# Side-chain swaps in a minibinder against a DUF2971 protein

The target was a DUF2971 domain-containing protein from Vibrionaceae, possibly a single domain of the full protein.

Target sequence: MGRKIYKYLGPDILPLAFNEKGSVSIKFSLPKDYNDPFELFLSIDPSQTKPELLAFYRDIVQEIPQHPTTCFSKSPIVTPMWAHYASNLTGFVLEFDEELLMNFVNGSYVTDVKYLNETSSEVREQLERAYYVGKPRHAMWLNQAAGHIAYFSKHICWSYEEERRLVINSADLDKLDLNMLLRVPSECVTAVIAGARVSEDNFQRSVGIADSIRCKHYGLFIGKSYKQPFLKDLSGASYVFRENCIVSTESYCGHCKEPVEDSINDLCAWCAIDDIHIKDAMARNPLRMMHEIGRLDQYIERFNSIGKK

Its site combined a helical stretch rich in aromatic residues with neighboring strands and loops. A 75-residue minibinder was modelled against it.

Starting binder: SEIEDEIPFLRFMIFSFSIKLQERAEKRANSGGSSDDDEEAEELFIEELKAFKKEAEERLEELERKLEEEREEES

The binder's first helix lay across target residues including Tyr109, Trp141, Gln144 and His148, while its second met Arg137 and Met140. All structures and binding changes came from computational prediction, and none was measured. Each candidate was made from, and compared with, the baseline, meaning the best binder so far.

## 1. Position 52

Aspartate in place of Phe52, in the second helix, was predicted to destabilize the complex. The phenyl ring had rested against target Arg137 and Met140, and the candidate could not be placed reliably. Nonpolar contact probably mattered more here than a charge complementary to the arginine.

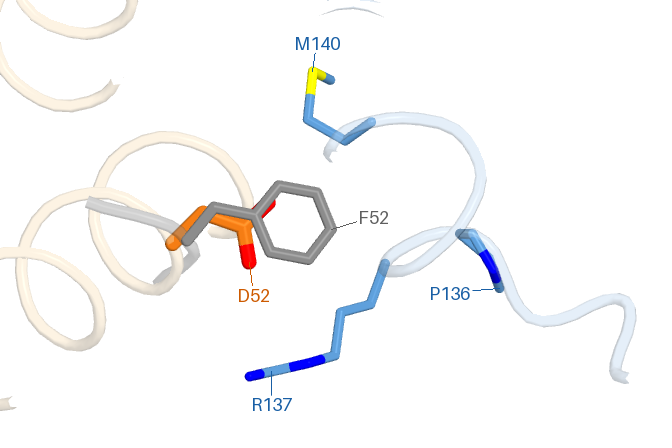
Aspartate (orange) in place of binder Phe52 (gray), with target Pro136, Arg137 and Met140 (blue). Only one of the repeated predictions is pictured each time, with dashes for its possible hydrogen bonds; some don't hold up in repeat predictions, and the text doesn't count them.

## 2. Position 15

Tyrosine in place of Phe15, in the first helix, was expected to reduce affinity. Phenylalanine had touched target Ser108, Tyr109, Val167 and Asn169. No dependable pose emerged, but the added hydroxyl may have lacked room or a hydrogen-bond partner.

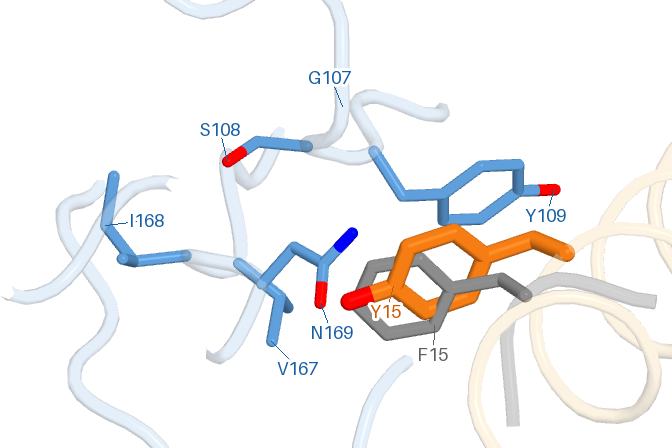
Tyrosine in place of binder Phe15, with target Ser108, Tyr109, Val167 and Asn169.

## 3. Position 11

Tyrosine in place of Arg11 left the modelled interaction about the same. Either side chain reached from the first helix to target Tyr109, suggesting that the charge was dispensable. Binder Ile19 gained contact with target Asn169, while binder Phe12 lost Tyr109. The baseline kept its arginine.

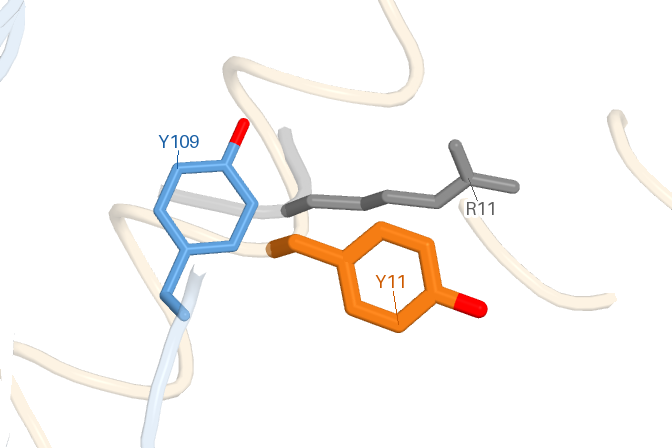
Tyrosine in place of binder Arg11, with target Tyr109.

## 4. Positions 10, 52 and 55

Tyrosine in place of Leu10, leucine in place of Phe52 and glutamine in place of Glu55 together left predicted affinity essentially unchanged. Binder Tyr10 and Leu52 newly reached target Trp141, and Leu52 retained Arg137 and Met140. Gln55 gave up the salt bridge to Arg137, and binder Phe9 lost target Gln144. Gains and losses may have cancelled, and the candidate was set aside.

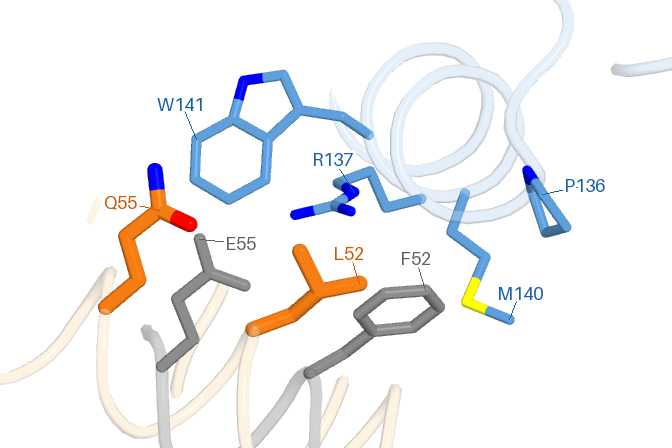
Leucine and glutamine in place of binder Phe52 and Glu55, with target Arg137, Met140 and Trp141.

## 5. Position 12

With leucine in place of Phe12, the candidate was expected to be a weaker binder. This first-helix ring had nestled among target Tyr109, Gly147, His148, Tyr151 and Phe152. The new pose was uncertain, but a smaller, nonplanar side chain probably filled that aromatic pocket less well.

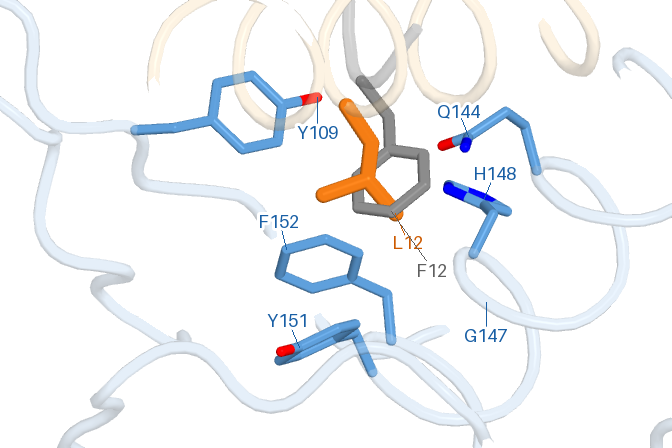
Leucine in place of binder Phe12, with target Tyr109, His148, Tyr151 and Phe152.

## 6. Position 9

Methionine in place of Phe9, in the first helix, made no appreciable difference to predicted stability and was not kept. It held target Ala145 and His148 but lost Trp141 and Gln144. Binder Phe15 and Ile19 picked up target His67 and Asn169, respectively, perhaps compensating.

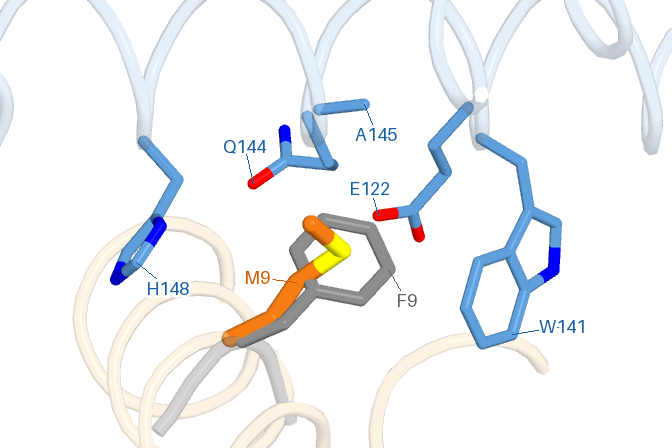
Methionine in place of binder Phe9, with target Trp141, Gln144, Ala145 and His148.

## 7. Position 5

The modelled interaction got weaker with leucine in place of Asp5. Near the start of the first helix, aspartate had formed a salt bridge with target Lys114. Leucine offered no matching charge, a plausible cause, although the candidate's placement was unresolved.

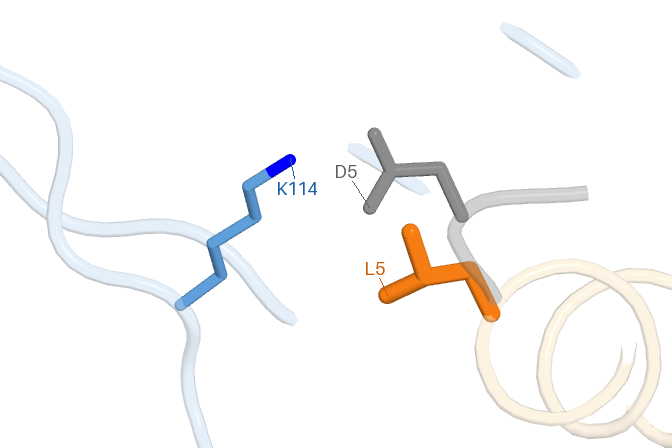
Leucine in place of binder Asp5, with target Lys114.

## 8. Positions 11, 12 and 49

Tryptophan in place of Arg11, lysine in place of Phe12 and valine in place of Leu49 were together predicted to destabilize the complex. The original residues had met target Tyr109, the aromatic pocket and Met140, respectively. Burying lysine's charge was a likely cost, but without a trustworthy pose or separate tests, no swap could be singled out.

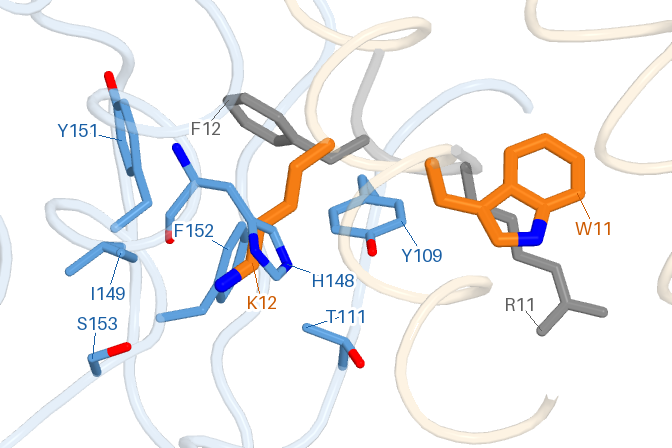
Lysine and tryptophan in place of binder Phe12 and Arg11, overlaid on the earlier design's pose, with target Tyr109, His148, Tyr151 and Phe152.

## 9. Position 16

Asparagine in place of Ser16 was expected to enhance affinity. Serine had hydrogen-bonded from the first helix to target Gln144. Asparagine kept that bond, added one to His67, and lay against Pro65 and Gln144, while binder Phe15 also reached His67. The longer amide apparently bridged the target's helix and loop, and this candidate became the baseline.

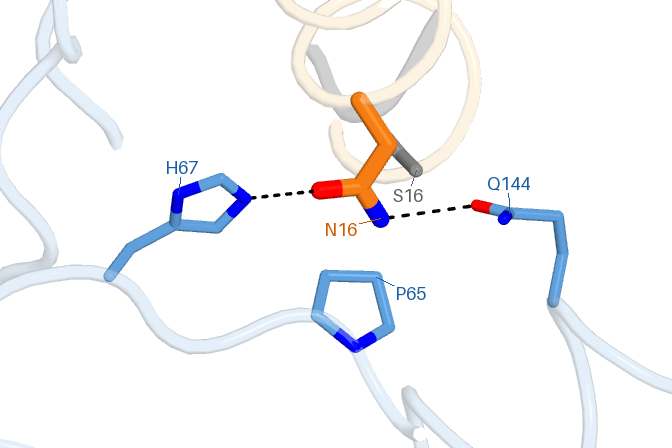
Asparagine in place of binder Ser16, with target Pro65, His67 and Gln144.

## 10. Position 12

With tryptophan in place of Phe12, the modelled interaction got stronger. The indole preserved the pocket contacts, extended to target Val167 and hydrogen-bonded to the backbone of Gln144. Binder Glu48 also gained a salt bridge with target Arg137. A larger ring bearing an NH donor seemed to suit the pocket, and the swap was carried forward.

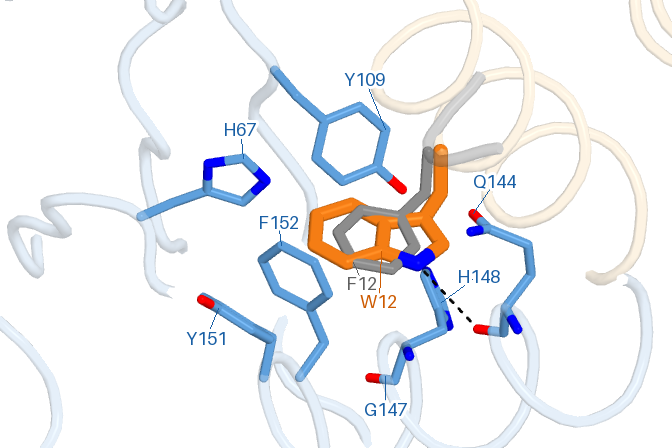
Tryptophan in place of binder Phe12, with target Tyr109, Gln144, His148, Tyr151 and Phe152.

## 11. Position 15

Tyrosine in place of Phe15, now on the baseline carrying Trp12 and Asn16, was expected to reduce affinity sharply. Phenylalanine's target partners by then also included His67, Gly107 and Ile168. These closer surroundings may have left even less room for a hydroxyl at the ring's tip, though no reliable pose was available to confirm it.

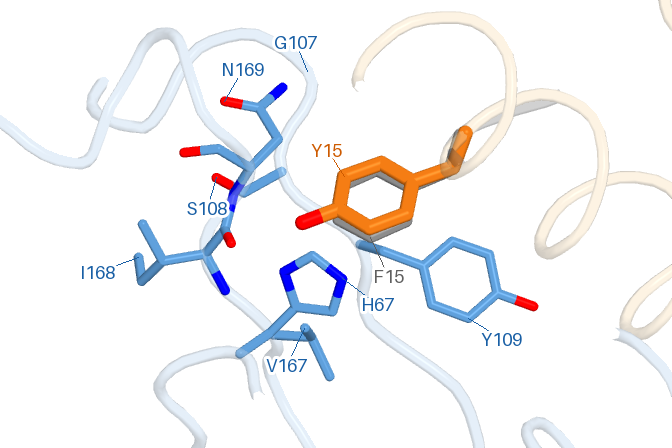
Tyrosine in place of binder Phe15, with target His67, Gly107, Tyr109, Val167 and Ile168.

## 12. Positions 15, 20 and 52

Tryptophan in place of Phe15, glutamine in place of Lys20 and leucine in place of Phe52 were jointly predicted to stabilize the complex. Trp15 kept most of the old packing and hydrogen-bonded to the backbone of target Gly107, perhaps placing a donor where tyrosine could not. Gln20 grazed target Gln144, whereas lysine had lacked a steady partner. Leu52 held target Arg137 and Met140 but lost Trp141.

Binder Asp5 regained a lapsed salt bridge with target Lys114, and binder Asn16 lost its packing against Gln144. All three swaps entered the baseline, their individual contributions unknown.

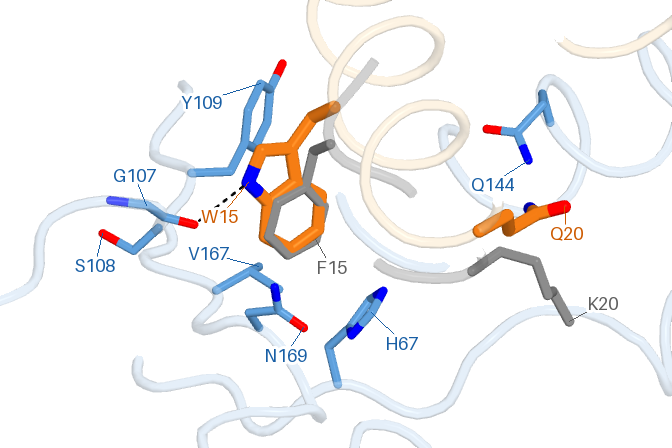
Tryptophan and glutamine in place of binder Phe15 and Lys20, with target His67, Gly107, Tyr109 and Gln144.

## 13. Position 34

Predicted affinity stayed level with methionine in place of Ser34. Neither side chain engaged the target steadily from this binder loop. Binder Asn16 settled against target Gln144 again, but the swap was not retained.

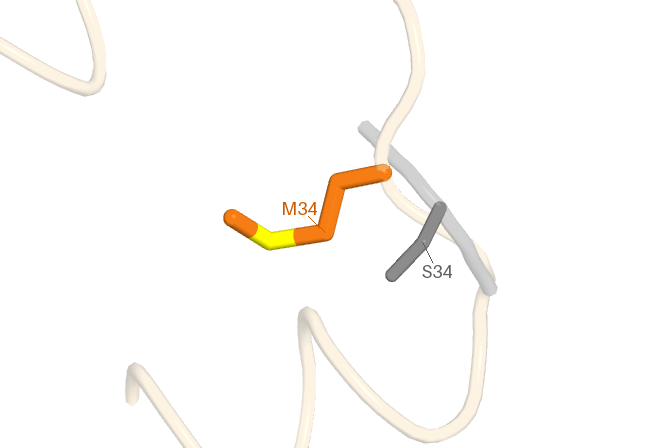
Methionine in place of binder Ser34, with no target residue near enough to show.

## 14. Positions 9 and 13

The candidate with alanine in place of Phe9 and isoleucine in place of Met13 was expected to be a weaker binder. Alanine kept only target His148, losing Trp141, Gln144 and Ala145. A helical turn away, isoleucine preserved methionine's contacts with Trp141 and Gln144, and binder Leu52 gained Trp141. Lost bulk at position 9 seemed the likelier cause, though neither swap was isolated.

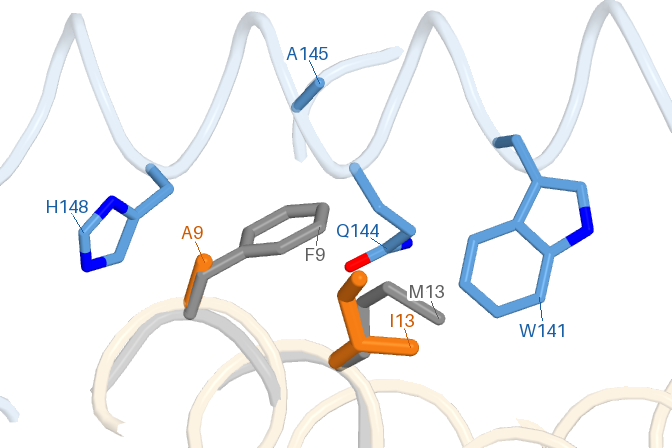
Alanine and isoleucine in place of binder Phe9 and Met13, with target Trp141, Gln144, Ala145 and His148.

## 15. Positions 13 and 45

Glutamate in place of Met13, combined with leucine in place of Phe45, was predicted to destabilize the complex. Glutamate touched target Gln144 but lost Trp141, while in the second helix leucine still met target Met140. The contacts suggested that a carboxylate poorly replaced methionine's nonpolar surface, though either swap could have contributed.

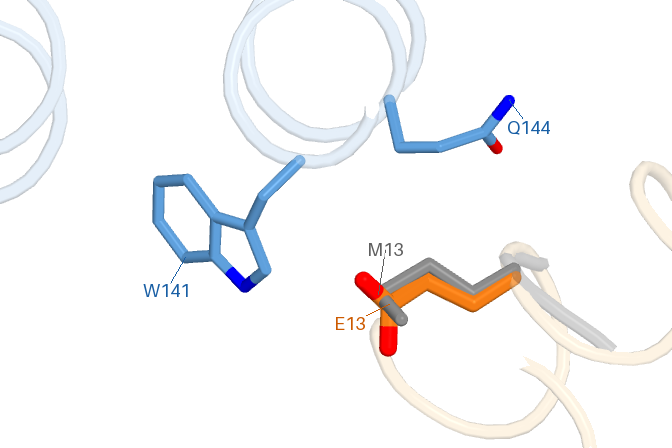
Glutamate in place of binder Met13, with target Trp141 and Gln144.

## 16. Position 13

Lysine in place of Met13 made the modelled interaction weaker. Contact with target Gln144 again survived while Trp141 was lost, and binder Asn16 dropped its hydrogen bond to target His67. Since both charges had lost the indole, this position appeared to favor a hydrophobic side chain.

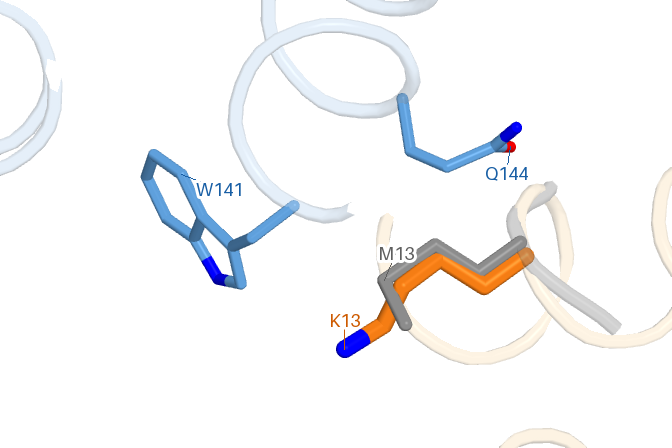
Lysine in place of binder Met13, with target Trp141 and Gln144.

## 17. Positions 10 and 49

Tyrosine in place of Leu10 and alanine in place of Leu49 were together expected to enhance affinity. Position 10 had no steady target partner before or after, and alanine only brushed target Met140, where leucine had packed. Binder Phe17 now reached Met140, possibly using the vacated room, while binder Asp5 lost its salt bridge to target Lys114. The contacts did not clearly explain the gain. Both swaps were kept.

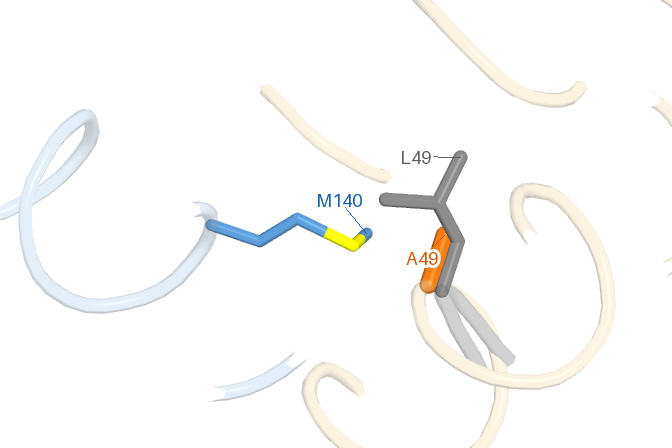
Alanine in place of binder Leu49, with target Met140.

## The resulting design and the target's preferences

Candidate 17 was the best overall and was expected to be a much stronger binder than the starting design. It carried Tyr10, Trp12, Trp15, Asn16, Gln20, Ala49 and Leu52.

Final binder: SEIEDEIPFYRWMIWNFSIQLQERAEKRANSGGSSDDDEEAEELFIEEAKALKKEAEERLEELERKLEEEREEES

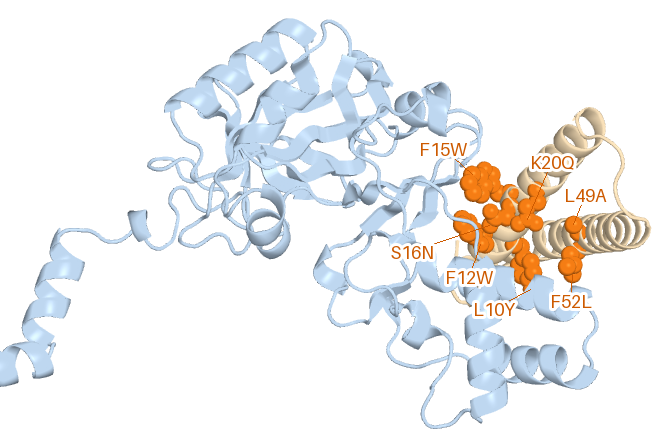
The whole final complex, with the target pale blue, the binder pale orange and side chains that differ from the start as orange spheres.

The predictions favored large aromatics on the binder's first helix: tryptophan at 12 in the target's aromatic pocket and, within a combined change, tryptophan at 15 beside target Gly107, each donating a hydrogen bond to the target backbone. They also favored asparagine at 16, linking target His67 and Gln144, and sizeable hydrophobic residues at 9 and 13. On the second helix, nonpolar residues at 45 and 52 covered target Met140, while glutamates at 48 and 55 paired with target Arg137.

The models disfavored leucine at binder positions 5 and 12, tyrosine at 15, lysine at 13 and aspartate at 52. Alanine at 9, lysine at 12 and glutamate at 13 also looked worth avoiding, though that evidence came only from combined swaps.